# Mutating a nanobody against a Shewanella DUF6559 family protein

Target, a DUF6559 family protein from Shewanella (possibly one domain of it): YMYMEGTTMLVRMMKNRAIKAFAKKLPKFLVVSWGSSDEYSPGQVNKAIAETGCNAAYVHYAYAMFCSEDRFNEVCNADYAELKGEIGDLCFGGNSSFSSSDFSVSTDSHSFGDSGYTD

Starting nanobody: DVQLQESGGGSVQAGGSLTLSCTASGLTSSNYSMGWYRQAPGKERELIATISTSRKIWYKDSVQGRFIITRDNTGDNTKSTVTLQMNRLKPEDTAVYYCNTLNPRTGESTWGQGTRVTVSS

Predicted starting complex, target first:
């Protein structure tokens, strides 16, 4: 590849890695701390990110994963539907109608979605 | 490379109106989310109004019906101005108001310097 394309691919990998880390690490903490739920509050998500050491720069994806649309809109200056679509592509084979409980089931087995790399 | 300039703050008596303005410059595309936050003394910063890239508008319940967020697209397309029309102001609206932009792909968030709004009873 070209020099500039390598930089662009690295930025995309960092974003996707952060999303996958949320999907892998946050569900267990949320369930252990507050029980199984279809949604969590933004404050619960913030605490989960802090306690698991996930990348808070991408917190808008974690809100889209684990909060309701209404709660997302209360805290996040981003487009919920767009973020849900990206998460669905990475984690659920293009299905964006998931809820927070779908990550608990998915994370217990293996890597998420149609991932082409090993972690 | 995104720069924000805020204006329109000041002091007003309860029942009055103010309009805040935020101009984002250095834009390379039309796809930035923009919103208004505020921080009252002794409180955490809170989101009060947004206008997304898809033009979806959201208001916090405490300002719904009194505040109006709009987007002005005049100019040469390298700038975007978002305004917050604040009507029927109450003393509890006293805060520093911050404009914010977000780039979802990088997680980079750009904040304005803050605009003081004081509402006296």
């Amino acid at each position: 590849y070209m020099y500039m394309e390598g930089t662009t691919m690295l930025v995309r990998m960092m974003k996707n890695r952060a999303i996958k880390a949320f999907a892998k690490k946050l569900p267990k903490f949320l369930v252990v701390s507050w029980g199984s739920s279809d949604e969590y509050s933004p404050g619960q998500v913030n605490k989960a990110i802090a306690e698991t050491g996930c990348n808070a720069a991408y917190v808008h994806y974690a809100y889209a994963m684990f909060c309701s649309e209404d709660r997302f809109n209360e805290v996040c200056n981003a487009d919920y539907a767009e973020l849900k679509g990206e998460i669905g592509d990475l984690c659920f084979g293009g299905n964006s109608s998931f809820s927070s409980s779908d990550f608990s089931v998915s994370t217990d087995s293996h890597s998420f979605g149609d991932s082409g790399y090993t972690d | 490379d995104v720069q924000l300039q805020e204006s329109g703050g000041g002091s007003v008596q309860a029942g009055g109106s103010l309009t805040l303005s935020c101009t984002a410059s250095g834009l390379t595309s039309s796809n930035y989310s923009m919103g208004w936050y505020r921080q009252a003394p002794g409180k955490e910063r809170e989101l009060i109004a947004t206008i997304s890239t898809s033009r979806k508008i959201w208001y916090k319940d405490s300002v719904q019906g009194r505040f109006i967020i709009t987007r002005d697209n005049t100019g040469d397309n390298t700038k975007s101005t978002v305004t917050l029309q604040m009507n029927r102001l109450k003393p509890e609206d006293t805060a520093v108001y911050y404009c914010n932009t977000l780039n979802p792909r990088t997680g980079e968030s750009t904040w304005g310097q803050g605009t003081r709004v004081t509402v006296s009873s």

The site centres on a target loop, C76 to D79. Its N77 meets all three of the nanobody's binding loops: S33 and M34 of CDR1, T50 of CDR2 and N100 of CDR3. Binder W58 lies against the adjoining target helix, while CDR3 extends to target V11, Y58 and H60. Numbering is sequential along each chain and follows no antibody scheme.

Every structure and binding outcome here is computed rather than measured. Each variant is made from, and compared with, the best design so far, called the template.

## Variant 1: G35->Y

Is G35->Y a mutation I would regret ordering?

Result: Probably; predicted binding gets worse. Binder G35 in CDR1 only grazes target N77, and the variant cannot be placed reliably on the target. A tyrosine ring may need more room than this position offers.

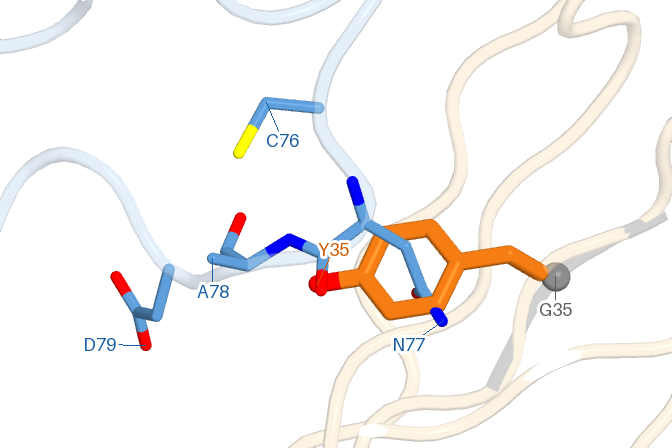
G35->Y laid onto the template's pose, with the old residue in gray, the new side chain in orange and target C76, N77, A78 and D79 in blue. Dashes in these pictures mark polar contacts in a single prediction; the text follows the consensus of the predictions, so the two can differ.

## Variant 2: G35->H and T106->V

G35->H with T106->V: good idea or bad idea?

Result: Bad idea; predicted binding drops sharply, and no dependable pose emerges. Histidine again adds bulk beside target N77. Binder T106 rests on target V11 and makes a backbone hydrogen bond to target Y58. Valine could in principle do both, which casts suspicion on the histidine, but neither mutation is tested alone.

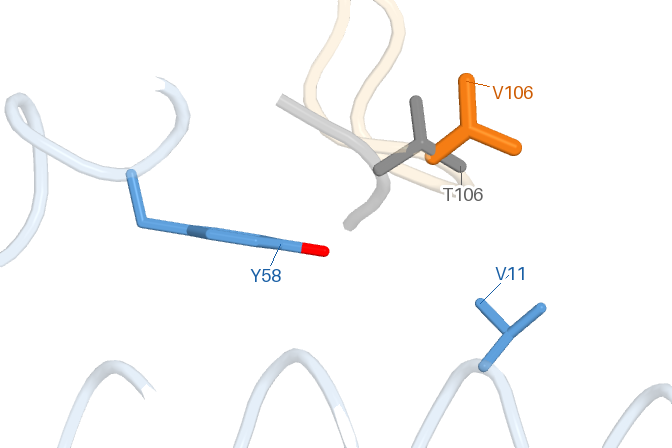
T106->V laid onto the template's pose, near target V11 and Y58.

## Variant 3: S33->A and K56->T

Should S33->A with K56->T be avoided?

Result: Yes, modelled binding is far weaker, and the pose is uncertain. Binder S33 sits against target N77 and bonds to it through the backbone, while binder K56 forms a salt bridge with target E69. Losing the serine hydroxyl, the lysine charge or both could be responsible.

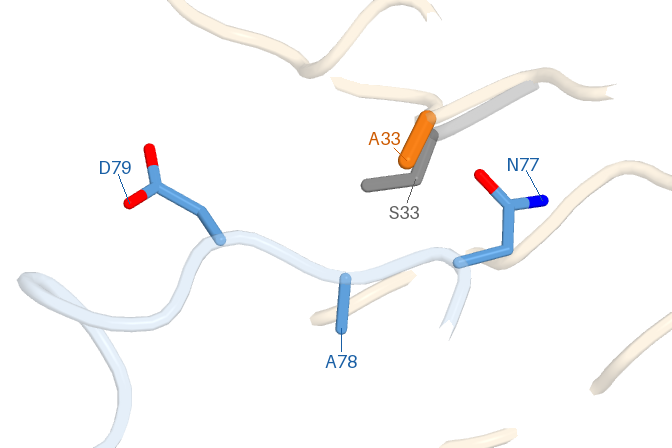
S33->A overlaid on the template's pose, beside target N77, A78 and D79.

## Variant 4: W58->Y and T106->D

How does a binder with W58->Y and T106->D compare with the template?

Result: It falls far short in predicted affinity and has no convincing pose. Binder W58 covers target N73 and E74, and tyrosine offers a smaller ring. Aspartate at binder position 106 would put a charge against the target's nonpolar V11. Either could be costly.

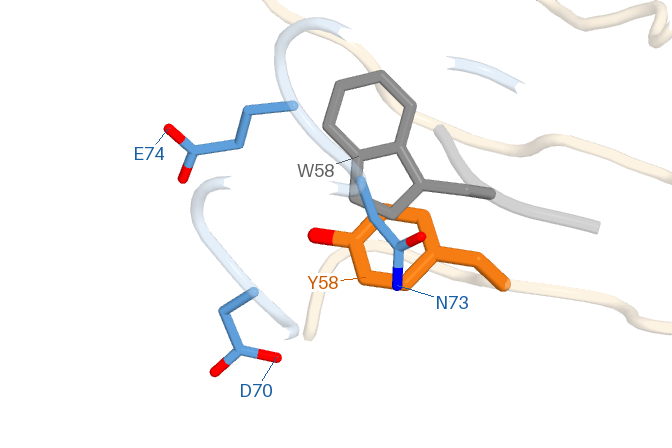
Binder W58->Y with target D70, N73 and E74.

## Variant 5: S54->K and L102->F

Would I regret ordering S54->K with L102->F?

Result: Probably; computed binding gets much worse. In the template, S54 hydrogen-bonds to target D79 and L102 leans on target H60; the variant's contacts cannot be assigned. Lysine complements the aspartate's charge but may be too long, and phenylalanine may not fit leucine's space.

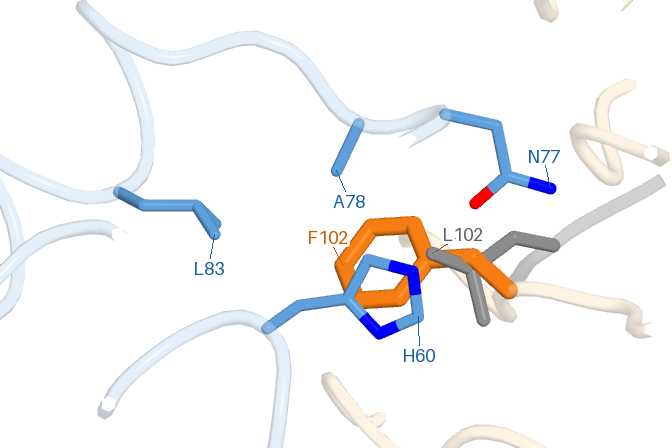
L102->F among target H60, N77, A78 and L83.

## Variant 6: S33->A and W58->Y

Is pairing S33->A with W58->Y a good idea or a bad one?

Result: A bad one; predicted binding falls steeply, leaving no trustworthy pose. The mutations trim binder side chains that lie against target N77 and the N73–E74 pair, respectively. Each has now fared badly with two different partners, though their separate costs remain unknown.

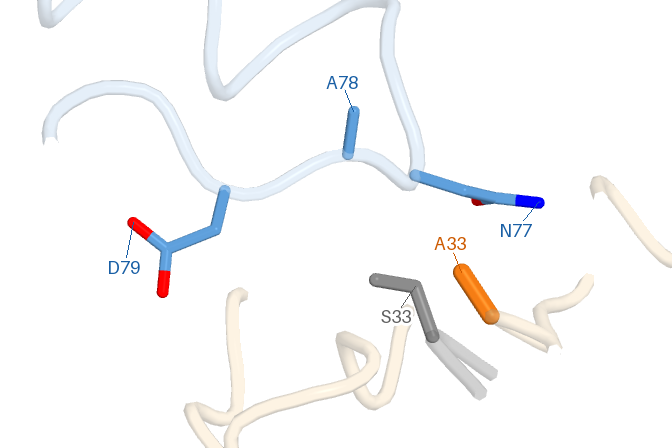
S33->A next to target N77, A78 and D79.

## Variant 7: S52->R

Should S52->R be avoided?

Result: Not necessarily; it is predicted to be about neutral. Binder S52 in CDR2 hardly reaches target D79. Arginine hydrogen-bonds to target N73 and the backbone of C76 and A78, and lies along A78 and D79. Binder T50 also trades packing against target N77 for a hydrogen bond.

The added contacts bring no clear gain, perhaps because immobilizing and desolvating arginine offsets them. The template keeps serine.

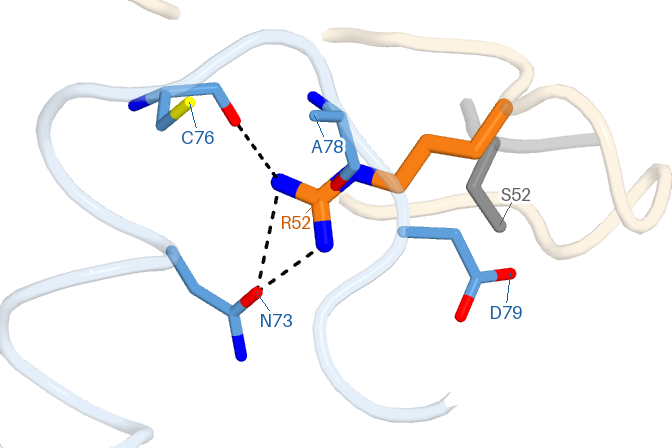
S52->R with target N73, C76, A78 and D79.

## Variant 8: S33->V and R105->D

How does S33->V with R105->D measure up to the template?

Result: It falls far below it in modelled binding, with no settled pose. Valine's branched side chain may crowd target N77. Binder R105 bonds to target Y58 through its backbone, which aspartate could also do, but the reversed charge may suit this largely acidic site poorly.

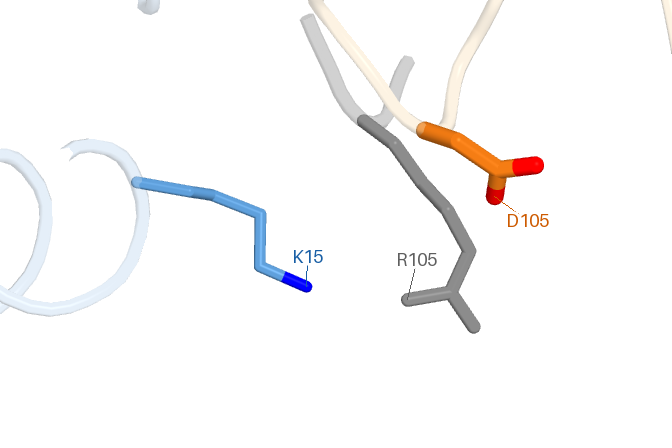
R105->D laid onto the template's pose, near target K15.

## Variant 9: L102->Y

Is L102->Y an order I would come to regret?

Result: Probably; expected binding is much worse. Binder L102 fits against target H60, whereas the tyrosine variant finds no reliable placement. This single mutation suggests that a large, flat ring is a poor substitute for leucine, consistent with the phenylalanine pair.

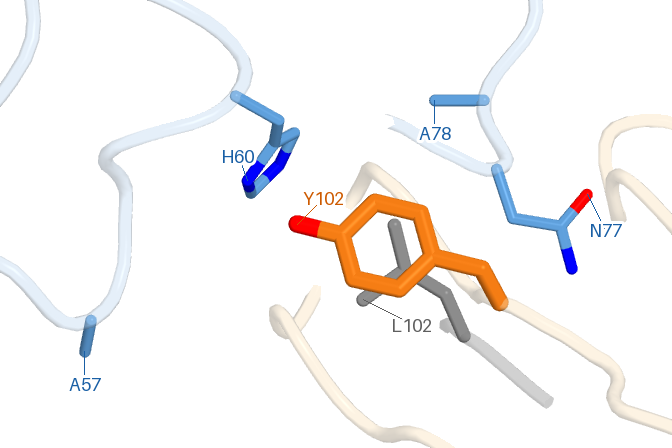
L102->Y amid target A57, H60, N77 and A78.

## Variant 10: S52->H and T101->L

S52->H plus T101->L: good or bad for binding?

Result: Bad; predicted binding drops, and the pose becomes doubtful. Binder S52 and T101 only brush target D79 and N77, respectively, so the contacts do not explain the loss. Since position 52 accepts arginine, size alone there is an unlikely cause.

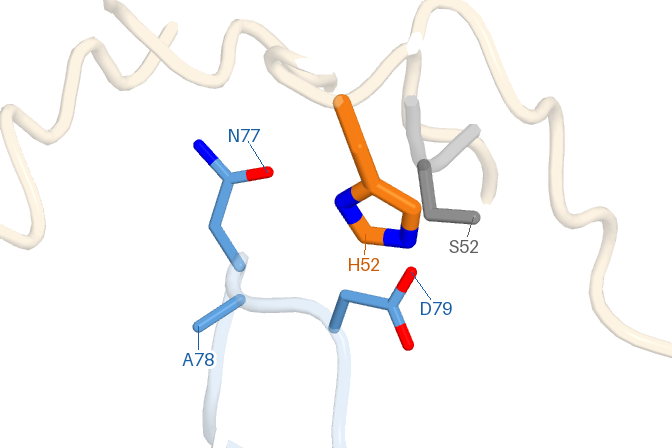
S52->H beside target N77, A78 and D79.

## Variant 11: M34->H

Is M34->H one to avoid?

Result: No, it boosts predicted binding, and this variant becomes the template. Binder M34 makes a backbone hydrogen bond to target N77. H34 has only marginal contact there, while binder S52 gains a hydrogen bond to target D79.

That exchange does not obviously explain the gain. This side chain usually points into a nanobody's core, so it may act indirectly by adjusting the loops.

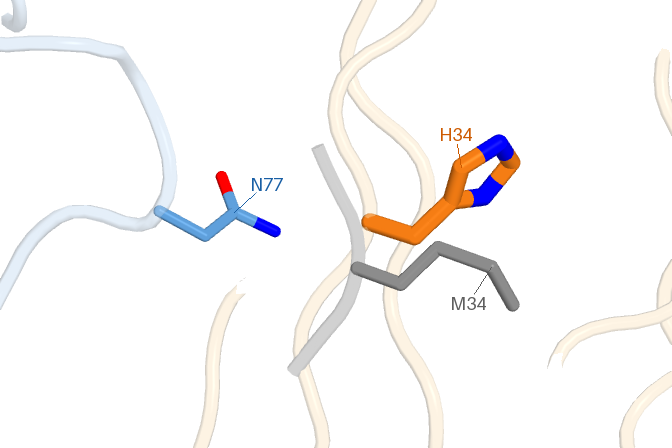
M34->H with target N77.

## Variant 12: L102->H

How does L102->H compare with the new template?

Result: It falls far short in computed affinity, and no clear pose replaces leucine's contact with target H60. All three rings tried at binder position 102 accompany large predicted losses, suggesting a preference for leucine's aliphatic shape.

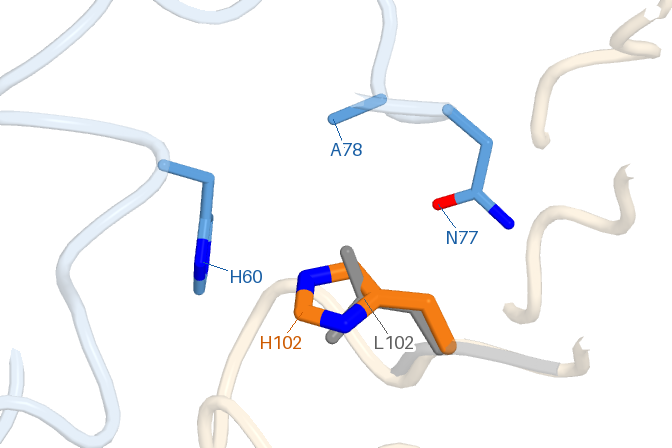
L102->H overlaid on the template's pose, with target H60, N77 and A78.

## Variant 13: N100->L

Would ordering N100->L be cause for regret?

Result: Probably; predicted binding gets far worse, and the complex cannot be modelled with confidence. Binder N100 hydrogen-bonds to target N77 through both backbone and side chain. Leucine is similar in size but has no amide, so the loss likely reflects the missing polar partner for N77.

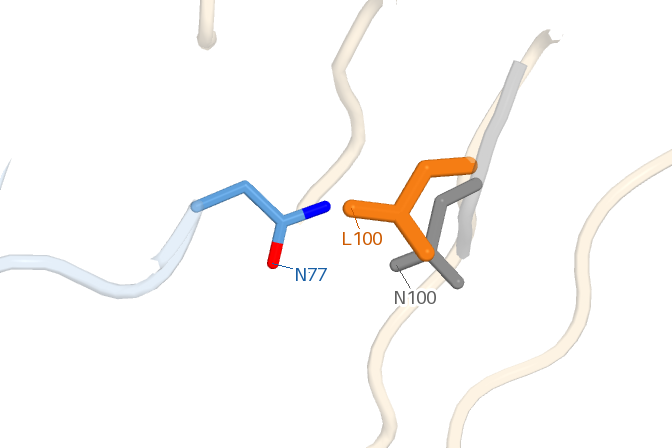
N100->L laid onto the template's pose, beside target N77.

## Variant 14: S33->R

S33->R: good idea or bad idea?

Result: Bad idea; modelled binding drops a long way. In this template, S33 hydrogen-bonds to the backbone of target N77; the variant's placement is unresolved. Arginine probably cannot reproduce the close fit of a small hydroxyl side chain.

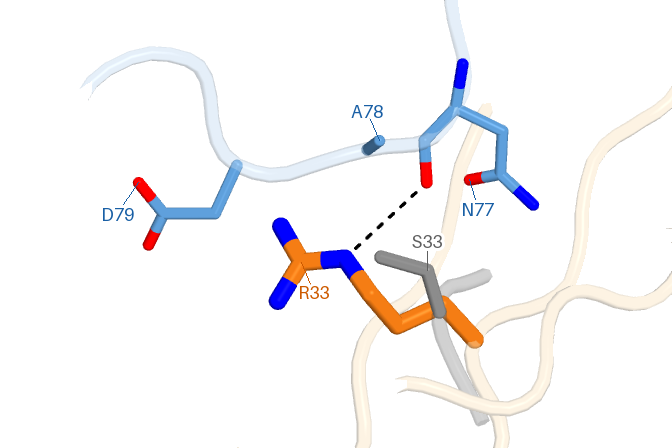
S33->R near target N77, A78 and D79.

## Variant 15: T106->G and G107->S

Should I steer clear of T106->G with G107->S?

Result: Yes, predicted binding falls heavily, with no credible pose. Glycine removes the binder side chain that meets target V11 and may loosen CDR3. Serine adds a polar group where binder G107 skims target A57, Y58 and H60. The two effects cannot be separated.

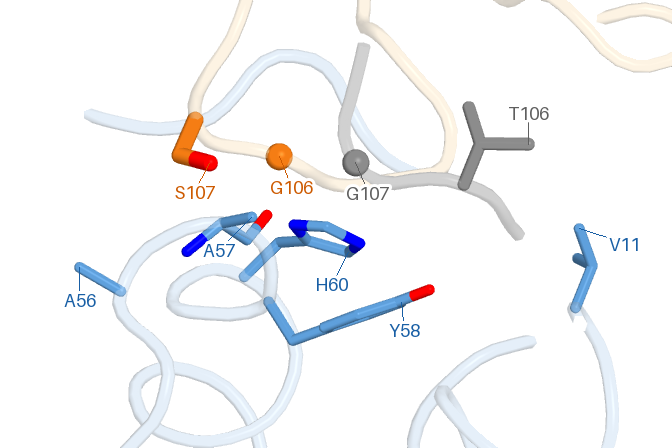
T106->G and G107->S laid onto the template's pose, with target V11, A56, A57, Y58 and H60.

## Variant 16: H34->V and G107->A

How does H34->V with G107->A compare with the template?

Result: It outperforms the template in predicted affinity, and both mutations are carried forward. Binder V34, like histidine, scarcely contacts target N77. Binder A107 settles against target A57 and Y58, which glycine only grazed.

Elsewhere, binder S33 and G35 gain backbone hydrogen bonds to target N77, and S33 packs against it while giving up its bond to that residue's backbone. Binder L47 loses its packing with target N77, and binder S52 its bond to target D79. Alanine's methyl may fill a small gap and valine may reseat CDR1, but neither can be credited alone.

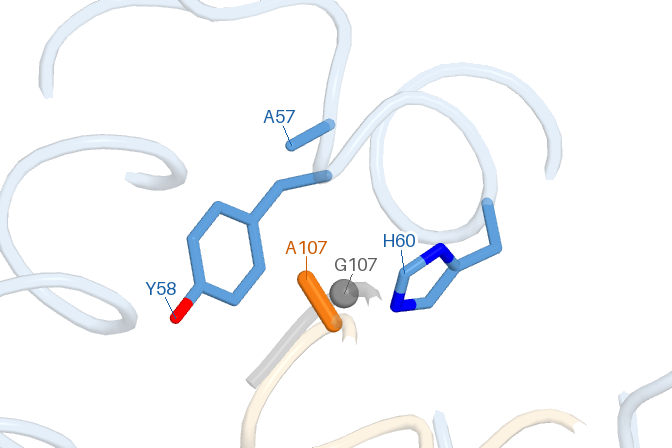
G107->A with target A57, Y58 and H60.

## Variant 17: S33->W and W58->E

Would I be sorry to have ordered S33->W with W58->E?

Result: Probably; computed binding is far worse, no firm pose is found, and the template stands. Tryptophan may overfill serine's place against target N77. Glutamate removes the binder ring lying on target N73 and E74, and could repel the latter.

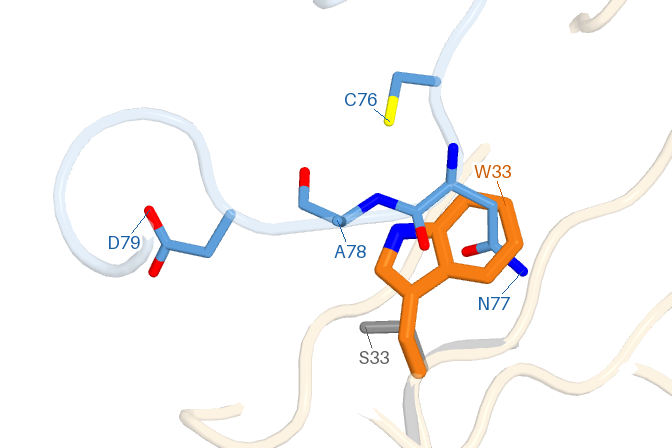
S33->W overlaid on the template's pose, near target C76, N77, A78 and D79.

## The best design

Variant 16 ranks highest overall: DVQLQESGGGSVQAGGSLTLSCTASGLTSSNYSVGWYRQAPGKERELIATISTSRKIWYKDSVQGRFIITRDNTGDNTKSTVTLQMNRLKPEDTAVYYCNTLNPRTAESTWGQGTRVTVSS

It differs from the start by M34->V and G107->A and is predicted to bind far better, with a confidently modelled interface. In that model, binder T53 hydrogen-bonds to target E82. Binder R105 forms salt bridges with target E82 and E86, although it also lies against the target's like-charged K15.

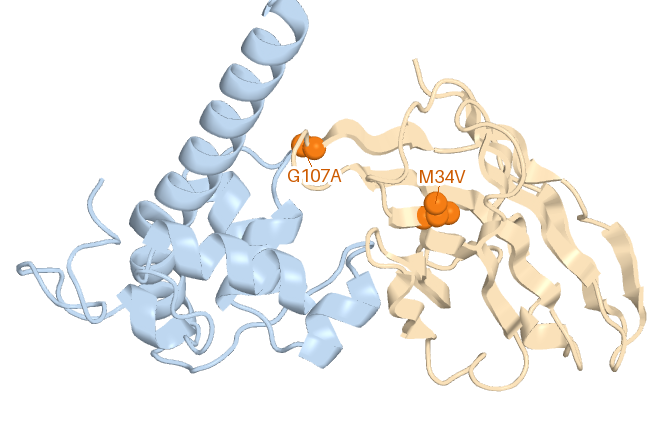
The whole final complex, with the target in pale blue, the binder in pale orange and the side chains from M34->V and G107->A as orange spheres.

## What this target wants from a binder

The predictions favor a close, polar fit around target N77: serine at binder position 33, glycine at 35 and an asparagine amide at 100, with T50 packing alongside. At position 34, histidine ranks above methionine, and valine ranks higher still when paired with A107.

Around that centre, the best model uses binder L47 and the broad ring of W58 to cover the target stretch from N73 to C76. Binder T53, S54 and R105 supply hydroxyls and a positive charge to the acidic group of target D79, E82 and E86. In CDR3, the predictions favor modest packing side chains: L102 on target H60, T106 on target V11, and A107 on target A57 and Y58.

They disfavor rings at binder positions 35 and 102, arginine at 33 and leucine at 100. Other replacements of S33, and acidic residues at 58, 105 or 106, also look risky, though that evidence comes only from paired mutations. Position 52 has room for arginine, but its extra contacts leave predicted binding about the same.